# A helical minibinder against a Paenibacillus DUF7674 protein

The target, a DUF7674 domain-containing protein from Paenibacillus: MEKDILISQFLKLFPEFNDRYIEHVEFNQEFLGHVFFGDEVSTHVERLLQEQSDFEQIEKFFRFFEWMALHSDLYIVQVLSTTILYNLGGDIDVLHKVYQYMGHRTKKLSVEIEDLHTGKYFS

The starting design, a minibinder of 64 residues: MSKERLEKLFDFIVSSLQAIHNIFKFYKNSENGEKIAEMYASQVEELVKSLEKVLEEMAELARQ

Predicted structure:
């Protein structure tokens, strides 16, 4: 149910991913949010940032991520934090670029993920 | 089997195993391992499910 809410909302905003969603479900026999968003979405956003292109689409993605960050369902928030934000945070230069697009709740999650995963900030 | 498809399957295997390995490192290095396990359980489950589908495809191709 929560997976259906997540993907339905995403495809409403980003119908260009419909074919990739169909292929994903045909291959995996179910929707796997961590796999789909990790393979298709975060890599797409990283490419847009590296190419310095289509900033309007980048803003649209981060508005959707803020919707995820504010969601009451733990699964949706976990897809954002452990998959999307973790992937974007793997390169400090990318992280600095995306910080300006993040909504307030997304920023909080990103800081928490970076603090949790770096040995420098944890004992 | 196309070379592109085979490379894509291997790329997914490598990236998935690297992700799982990193999650284990976070768990091992964290003062709050229970929180790490809770946060990553759904991700690990989905990576394993997708890896099973990749392995099924590779086994099917090998029968040709």
């Amino acid at each position: 149910m929560e997976k259906d809410i997540l993907i339905s909302q995403f495809l409403k905003l980003f119908p260009e991913f419909n074919d990739r969603y169909i292929e994903h479900v045909e291959f995996n026999q179910e929707f796997l949010g961590h796999v789909f968003f990790g393979d298709e979405v975060s890599t797409h956003v990283e490419r847009l940032l590296q190419e310095q292109s289509d900033f309007e689409q980048i803003e649209k993605f981060f508005r959707f991520f803020e919707w995820m960050a504010l969601h009451s369902d733990l699964y949706i928030v976990q897809v954002l934090s452990t998959t999307i934000l973790y992937n974007l945070g793997g390169d400090i230069d990318v992280l600095h670029k995306v910080y300006q697009y993040m909504g307030h709740r997304t920023k909080k999650l990103s800081v928490e993920i970076e603090d949790l995963h770096t040995g420098k900030y944890f004992s | 089997m196309s070379k592109e498809r085979l490379e894509k399957l291997f790329d997914f295997i490598v990236s998935s195993l690297q992700a799982i390995h990193n999650i284990f490192k976070f768990y091992k290095n964290s003062e709050n391992g229970e929180k790490i396990a809770e946060m990553y359980a759904s991700q690990v489950e989905e990576l394993v499910k997708s890896l099973e589908k990749v392995l099924e495809e590779m086994a099917e191709l090998a029968r040709q």

The site is mostly helical. At one end the target presents F27 and the adjoining loop, in the middle H34, V35, D39 and Y75, and at the other end Y86, L116 and H117. The binder lays its second helix across this surface, while its first helix contributes F12, N22 and F26.

All structures and effects on binding described here are computed, not measured. Each mutant is made from the baseline, the best design so far, and compared with it.

## Along the face of the two helices

The likely effect of F12R+V54L is that binding gets neither stronger nor weaker. Binder F12, in the first helix, rests against target V35 and D39; arginine replaces that contact with a salt bridge to D39. In the second helix, leucine at 54 meets target F27 as valine does, while binder S50 loses its hydrogen bond to target N28. The new charge pair may offset the losses, and the baseline stays.

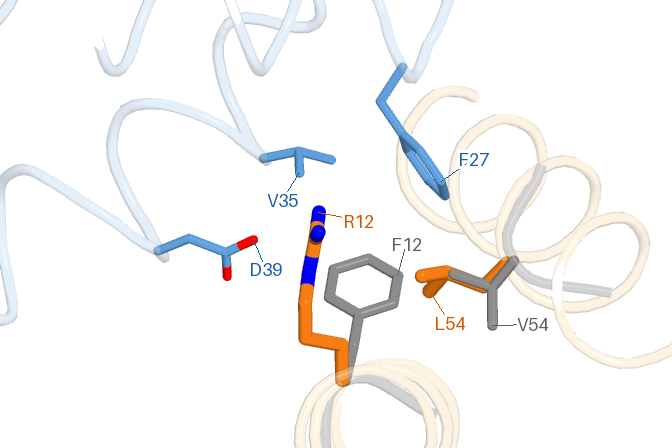
F12R+V54L beside target F27, V35 and D39, with old side chains in gray, new ones in orange and target residues in blue. Here and below, any dashes link polar atoms that lie close in one sampled model; the text counts only contacts that most of the models share.

I36N+K53R probably impairs binding severely. In the baseline, these positions lie toward opposite ends of the second helix, with I36 against target L116 and K53 along target F27, N28 and Q29. The mutant cannot be placed on the target with confidence, so its contacts are unknown. A polar amide is a plausible misfit beside a leucine, but either substitution could be responsible.

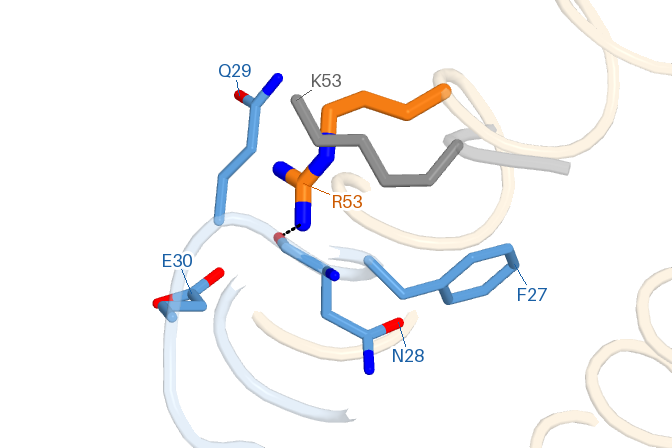
K53R with target F27, N28, Q29 and E30.

The predicted outcome of M39I+E46D is a gain in binding to the target. Both substitutions are in the second helix, and both keep their partners. Isoleucine at 39 touches target T82 and L116, as methionine does. Aspartate at 46 retains the salt bridge to target K3, the hydrogen bonds to Y75 and the backbone of G33 and H34, and the contact with L32. Elsewhere, binder Q43 loses its hydrogen bond to target T83.

These contacts do not explain the gain, although less flexible side chains may cost less to fix in place. The pair is carried forward as the new baseline.

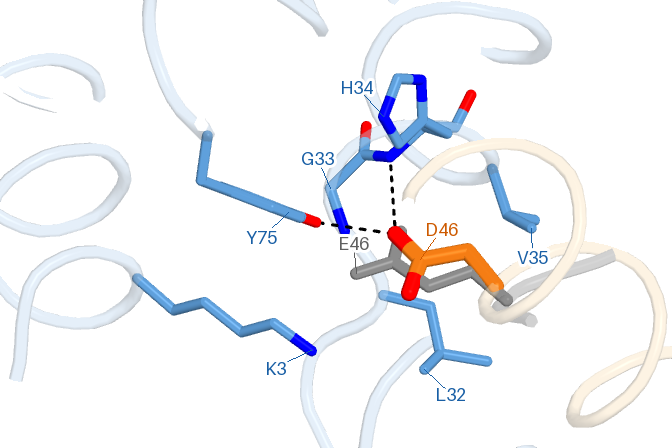
E46D among target K3, L32, G33, H34, V35 and Y75.

For N29E+K53W, the prediction is no change from the baseline. Binder position 29, in the loop between the helices, has no lasting contact with the target in either form. Tryptophan at 53 covers target F27, N28 and Q29 as lysine does and adds a hydrogen bond to the N28 backbone, while binder K49 stops leaning on target E30. The large ring appears to be accommodated without net benefit, and neither substitution is kept.

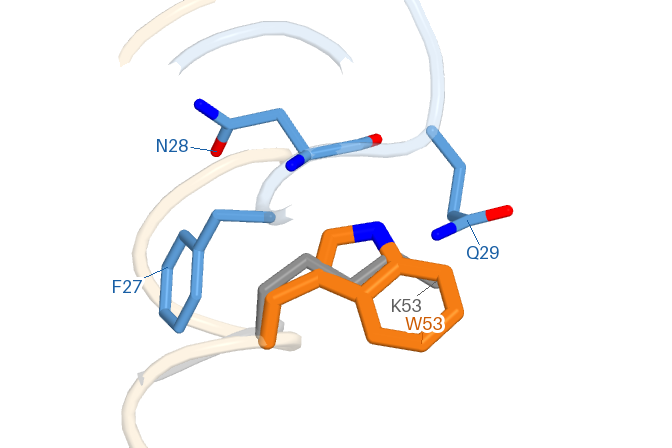
K53W beside target F27, N28 and Q29.

## The middle of the second helix and target H34

Set against the baseline, the I39M+S42G mutant is expected to bind more weakly. The restored methionine still reaches target T82 and L116. Binder S42 hydrogen-bonds to target H34 and Q78 and sits against Y75, whereas glycine only grazes H34; binder K35 also loses touch with target L116. Removing the hydroxyl is a reasonable explanation, and glycine tends to destabilize helices, but the reversal at 39 may share the blame.

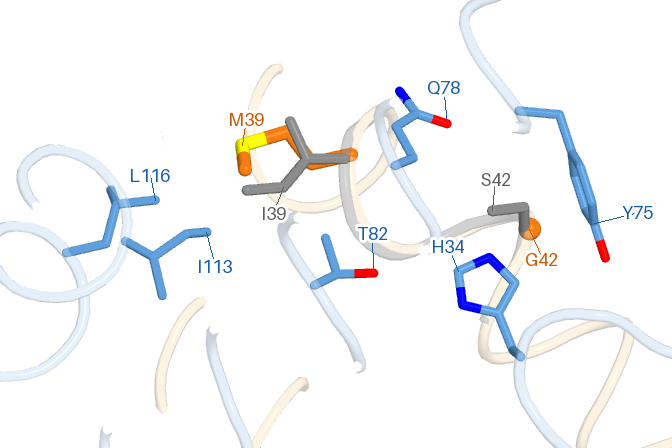
I39M+S42G with target H34, Y75, Q78, T82, I113 and L116.

Y40Q+Q43N on the binder brings predicted binding down. Glutamine at 40 preserves the contact with target T82 and the hydrogen bond to H117, but does not lie against H117 as the tyrosine does. Asparagine at 43 keeps its hold on target H34 and adds a hydrogen bond to it. Meanwhile, binder F26 parts from target Y86, and binder I39 from target L116. The extra polar bond apparently cannot repay the lost packing.

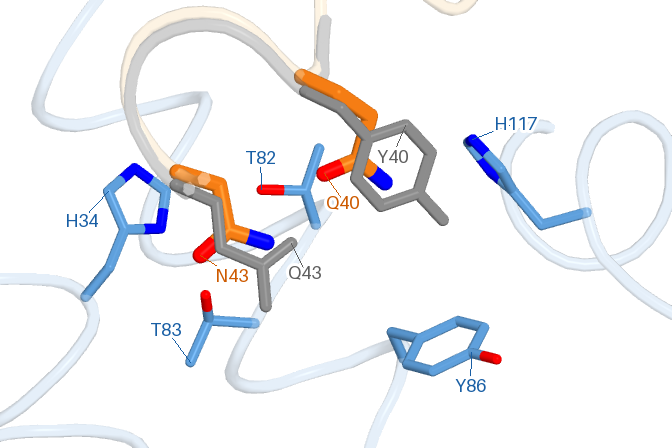
Y40Q+Q43N with target H34, T82, T83, Y86 and H117.

With Q43A, binding is likely to get stronger. Alanine keeps both the backbone hydrogen bond to target H34 and the close contact with it, so neither requires the glutamine amide. The model also changes farther away: binder M1 settles against target E23 and F27, and binder R5 forms a salt bridge with E23, while binder F26 leaves target Y86 and H117.

A small, helix-favoring residue at the center may let the binder seat itself so that its N-terminal end reaches the target. The gain belongs to this single substitution, and Q43A joins the baseline.

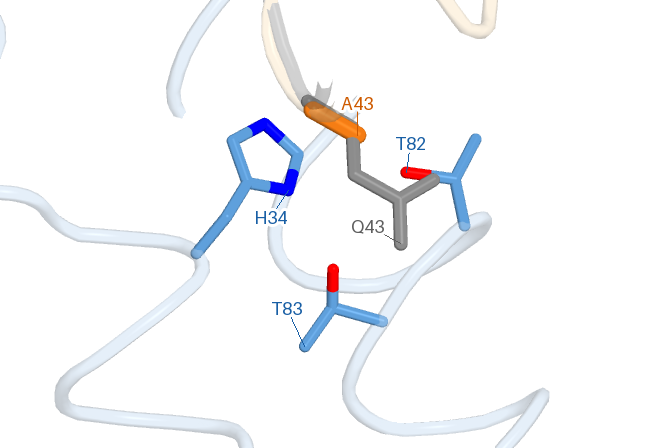
Q43A beside target H34, T82 and T83.

## The flanks at target H117 and F27

Y27I probably impairs binding by a wide margin. Binder Y27, late in the first helix, lies against target H117 and hydrogen-bonds to its backbone; isoleucine makes no stable contact. Binder F26 moves onto H117, but the newly acquired contacts of binder M1 and R5 with target E23 and F27 disappear. The shorter aliphatic side chain lacks the reach and hydroxyl of tyrosine, and releasing this end may disturb the seating of the whole helix.

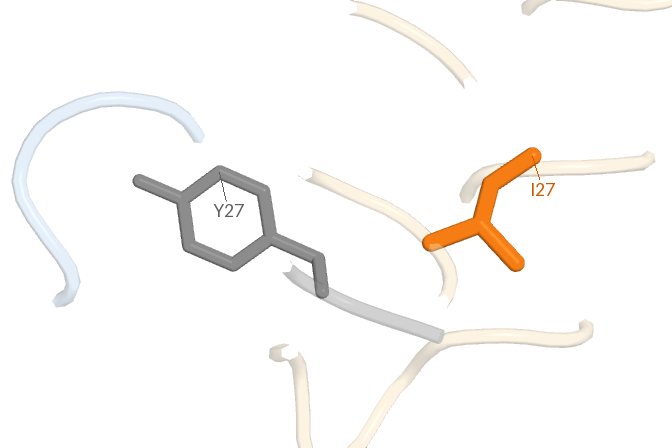
Y27I, with the old binder laid onto the new pose and no target residue near enough to draw.

The computed outcome of I23A+V54D is a large loss of binding. Binder I23 only brushes target H117, and alanine gives up even that. Aspartate at 54 still meets target F27, but offers the aromatic ring a charged group in place of a nonpolar one. The binder shifts, its F26 reaches target F122, and its N-terminal contacts with target E23 and F27 are lost. The cost of shielding a carboxylate from water is one candidate cause; poorer packing within the binder around position 23 is another.

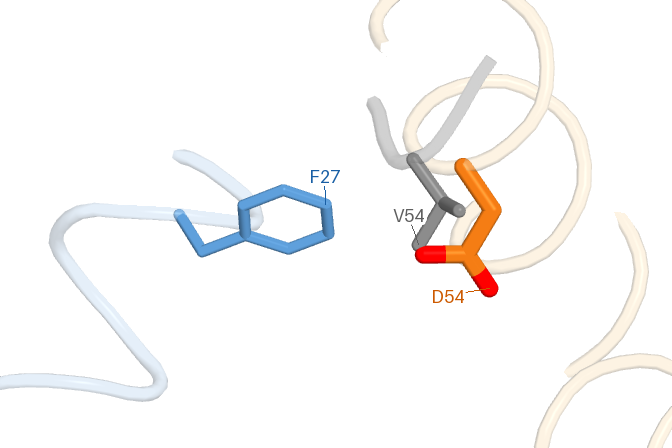
V54D next to target F27.

## From the target K3 pocket to the acidic patch at D39

For S42D+D46L, the prediction is a steep regression from the baseline. No reliable bound arrangement emerges for this mutant. The substitutions remove both the serine hydroxyl facing target H34 and Q78 and the carboxylate that engages target K3, Y75 and the backbone of G33 and H34. Aspartate may be too bulky or too charged for position 42, or leucine may fit poorly at 46; the pair cannot distinguish these possibilities.

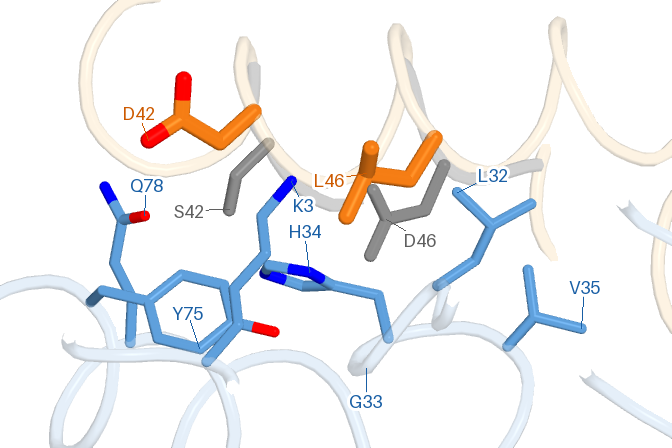
S42D+D46L among target K3, L32, G33, H34, V35, Y75 and Q78.

The F12Y mutant and the baseline are expected to bind about equally. Binder F12 now covers target V35, G38 and D39. Tyrosine stays over G38 and D39 and trades the V35 contact for a hydrogen bond to target N87, with minor rearrangements elsewhere. A hydroxyl must give up bonds to water to make such a bond, which may be why the exchange comes out even. Phenylalanine is retained.

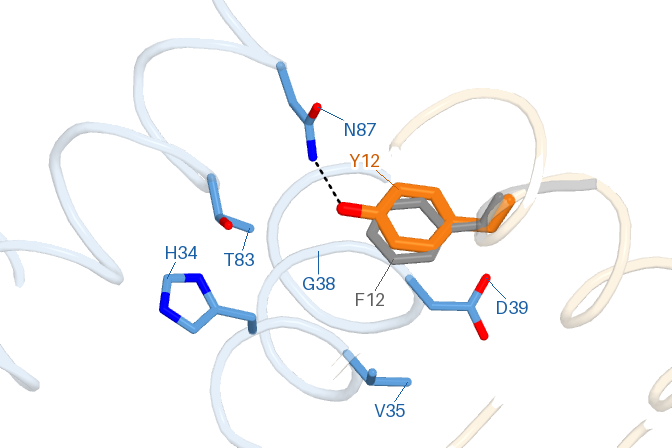
F12Y with target H34, V35, G38, D39, T83 and N87.

M1V+F12Q sends predicted binding sharply down. Valine loses the methionine's contacts with target E23 and F27, and glutamine fails to hold the V35, G38 and D39 surface. Their neighbors let go too: binder R5 of target E23, binder L6 of target F27, and binder K8 of the target D39 backbone. Binder N22 and F26 regain contacts around target Y86, evidently without making up the difference. The early part of the first helix seems to loosen when both nonpolar contacts go.

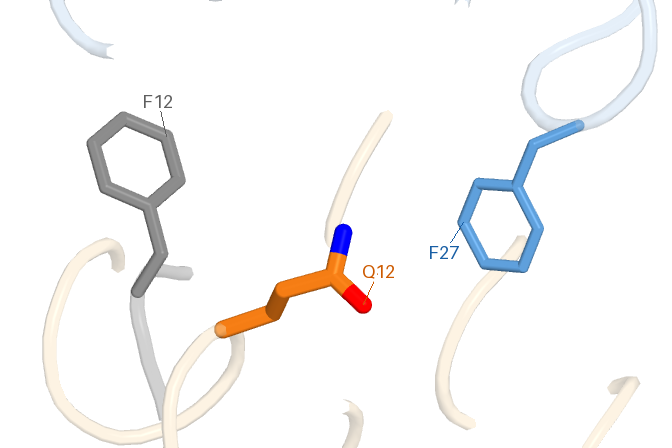
F12Q and target F27, with the old binder laid onto the new pose.

The likely effect of D46E is to leave binding where it is. Glutamate makes the same salt bridge to target K3 and the same hydrogen bonds as aspartate, and adds some packing against target Y75. The pocket thus appears to accept either length of acid. This reversal hints that M39I supplies the earlier gain from M39I+E46D, although Q43A has since changed the background. D46 remains in the baseline.

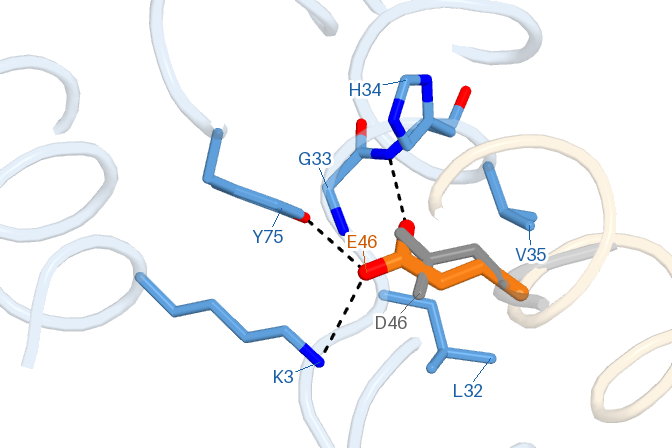
D46E among target K3, L32, G33, H34, V35 and Y75.

R5L+F12L probably weakens binding greatly. Binder R5 forms salt bridges with target E23 and E40, despite lying against the like-charged R20, and leucine there finds no steady partner. Leucine at 12 just reaches target D39, leaving V35 and G38 uncovered. Binder M1 and L6 also come away from target F27. Hydrophobicity alone seems insufficient along this stretch, though the cost of the lost charge cannot be separated from that of the lost ring.

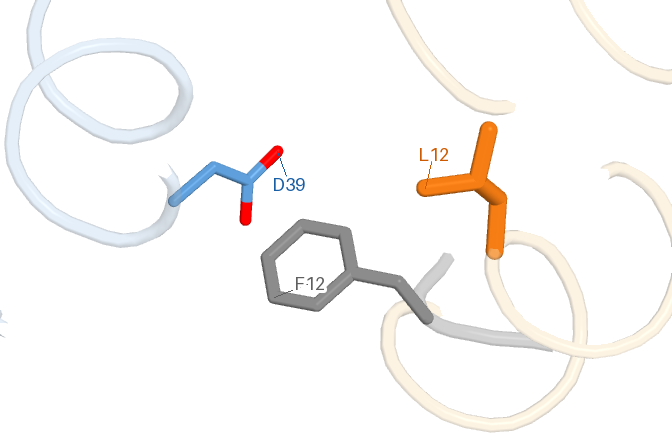
F12L and target D39, with the old binder laid onto the new pose.

## The second helix and the loop leading into it

The modelled outcome of I36D is a large loss of binding to the target. Binder I36 makes a nonpolar contact with target L116, and aspartate holds on to nothing. The binder moves, bringing its N22 and F26 onto target Y86 and breaking its N-terminal contacts with target E23 and F27. A carboxylate presumably prefers water to the leucine surface. Together with I36N+K53R, this single substitution suggests that position 36 needs a hydrophobic side chain.

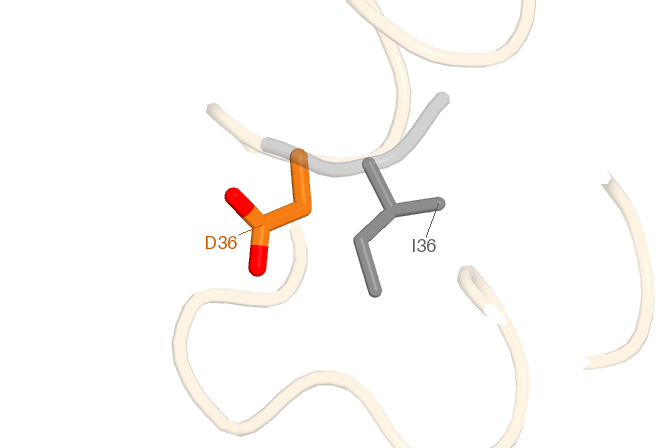
I36D, with the old binder laid onto the new pose and no target residue within drawing distance.

For E38K+L47R, the computation gives a major regression from the baseline. Binder E38 makes a backbone hydrogen bond to target Q78, whereas lysine scarcely reaches that residue. Binder L47 only skims target V35, while arginine presses against it and forms a salt bridge with D39. Yet the pose shifts, again gaining contacts near target Y86 and losing those at E23. The long arginine may wedge the partners out of position, though the charge reversal at 38 could also contribute.

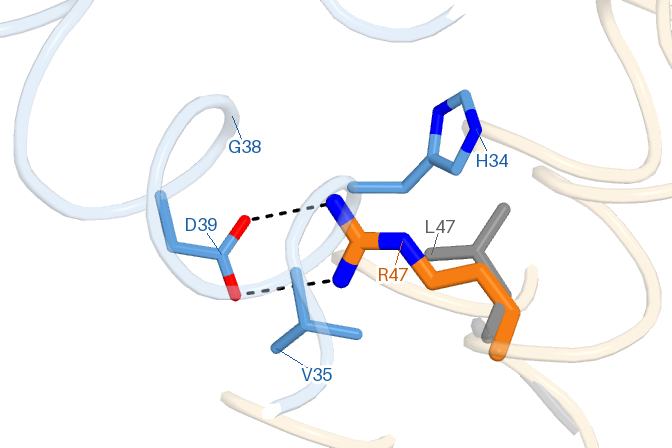
L47R beside target H34, V35, G38 and D39.

Compared with the baseline, the binder's G33P mutant is predicted to bind more weakly. Neither residue at this position, near the start of the second helix, stays in contact with the target, so the effect is presumably indirect. Proline restricts the backbone and may alter how the helices lie together. Consistent with that, binder N22 and F26 gain contacts around target Y86 and H117, while binder M1 and R5 release target E23.

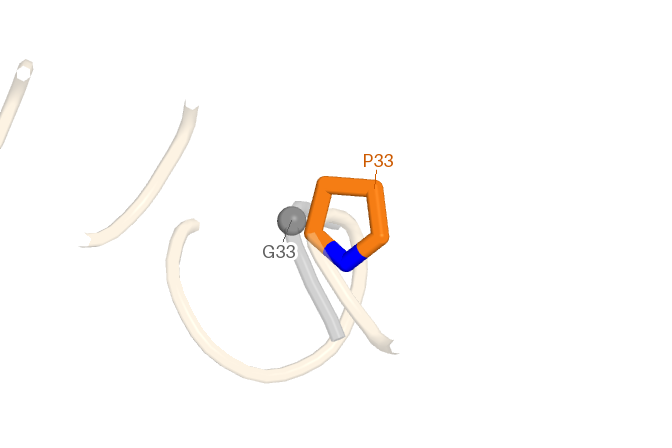
G33P on the binder, with no target residue close enough to draw.

D46M leaves predicted binding flat. Methionine gives up the salt bridge to target K3 and the aspartate's hydrogen bonds, and instead nestles against target L32, G33, H34 and Y75. Elsewhere, binder Y27 moves its hydrogen bond from the backbone of target H117 to that of L116, and binder F26 reaches target T118 and G119.

Nonpolar packing can apparently stand in for this polar network, perhaps because methionine sheds water more cheaply. Loss of the acid alone is therefore unlikely to explain S42D+D46L. The baseline is unchanged.

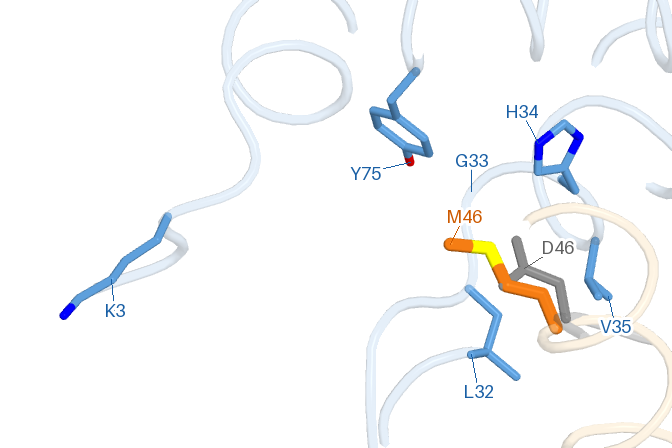
D46M among target K3, L32, G33, H34, V35 and Y75.

The likely effect of M1V+E31T is that binding gets weaker. Binder E31, in the connecting loop, has only a glancing contact with target F122, and threonine has none that lasts. Valine at position 1 again fails to engage target E23 and F27, and binder R5, L6 and K8 lose the same contacts as in M1V+F12Q. The shared pattern points to the long methionine side chain as a support for this end, although M1V is never tested alone.

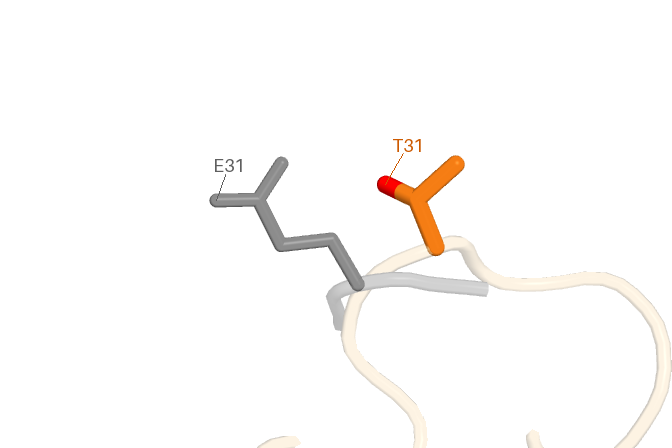
E31T, with the old binder laid onto the new pose and no target residue near enough to draw.

## The interface as a whole

The best design carries M39I+Q43A+E46D and is predicted to bind far better than the starting design, with a confidently modelled interface.

Its sequence: MSKERLEKLFDFIVSSLQAIHNIFKFYKNSENGEKIAEIYASAVEDLVKSLEKVLEEMAELARQ

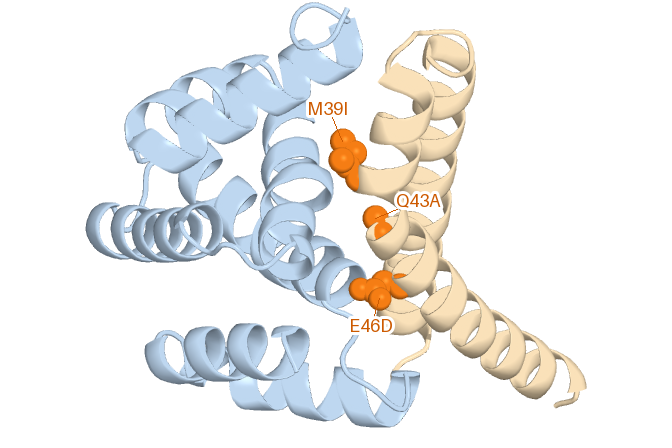
The final complex, with the target in pale blue, the binder in pale orange and the side chains that differ from the start as orange spheres.

At the center, the predictions favor small binder residues facing target H34: alanine at 43 and, less certainly, serine at 42. Binder position 46 is more permissive, accepting either acid to pair with target K3, or methionine to fill the same pocket. Position 53 takes lysine or tryptophan.

Around target L116 and H117, they favor hydrophobic and aromatic side chains. The clearest evidence is for binder I36 and Y27, while paired substitutions support I39 and Y40. Toward target E23, F27 and D39, they favor binder M1, a positive charge at 5 and a nonpolar residue at 54, again on the evidence of pairs. Binder position 12 does best with a side chain that stays engaged with target D39, whether phenylalanine, tyrosine or arginine.

The predictions argue against placing acids opposite target L116 or F27, removing the tyrosines beside target H117, putting proline at binder position 33, or introducing positive charges at binder positions 38 and 47 together. An added hydrogen bond or salt bridge is no guarantee of a gain. The favored binder sits close over target H34 while keeping both ends of the site engaged.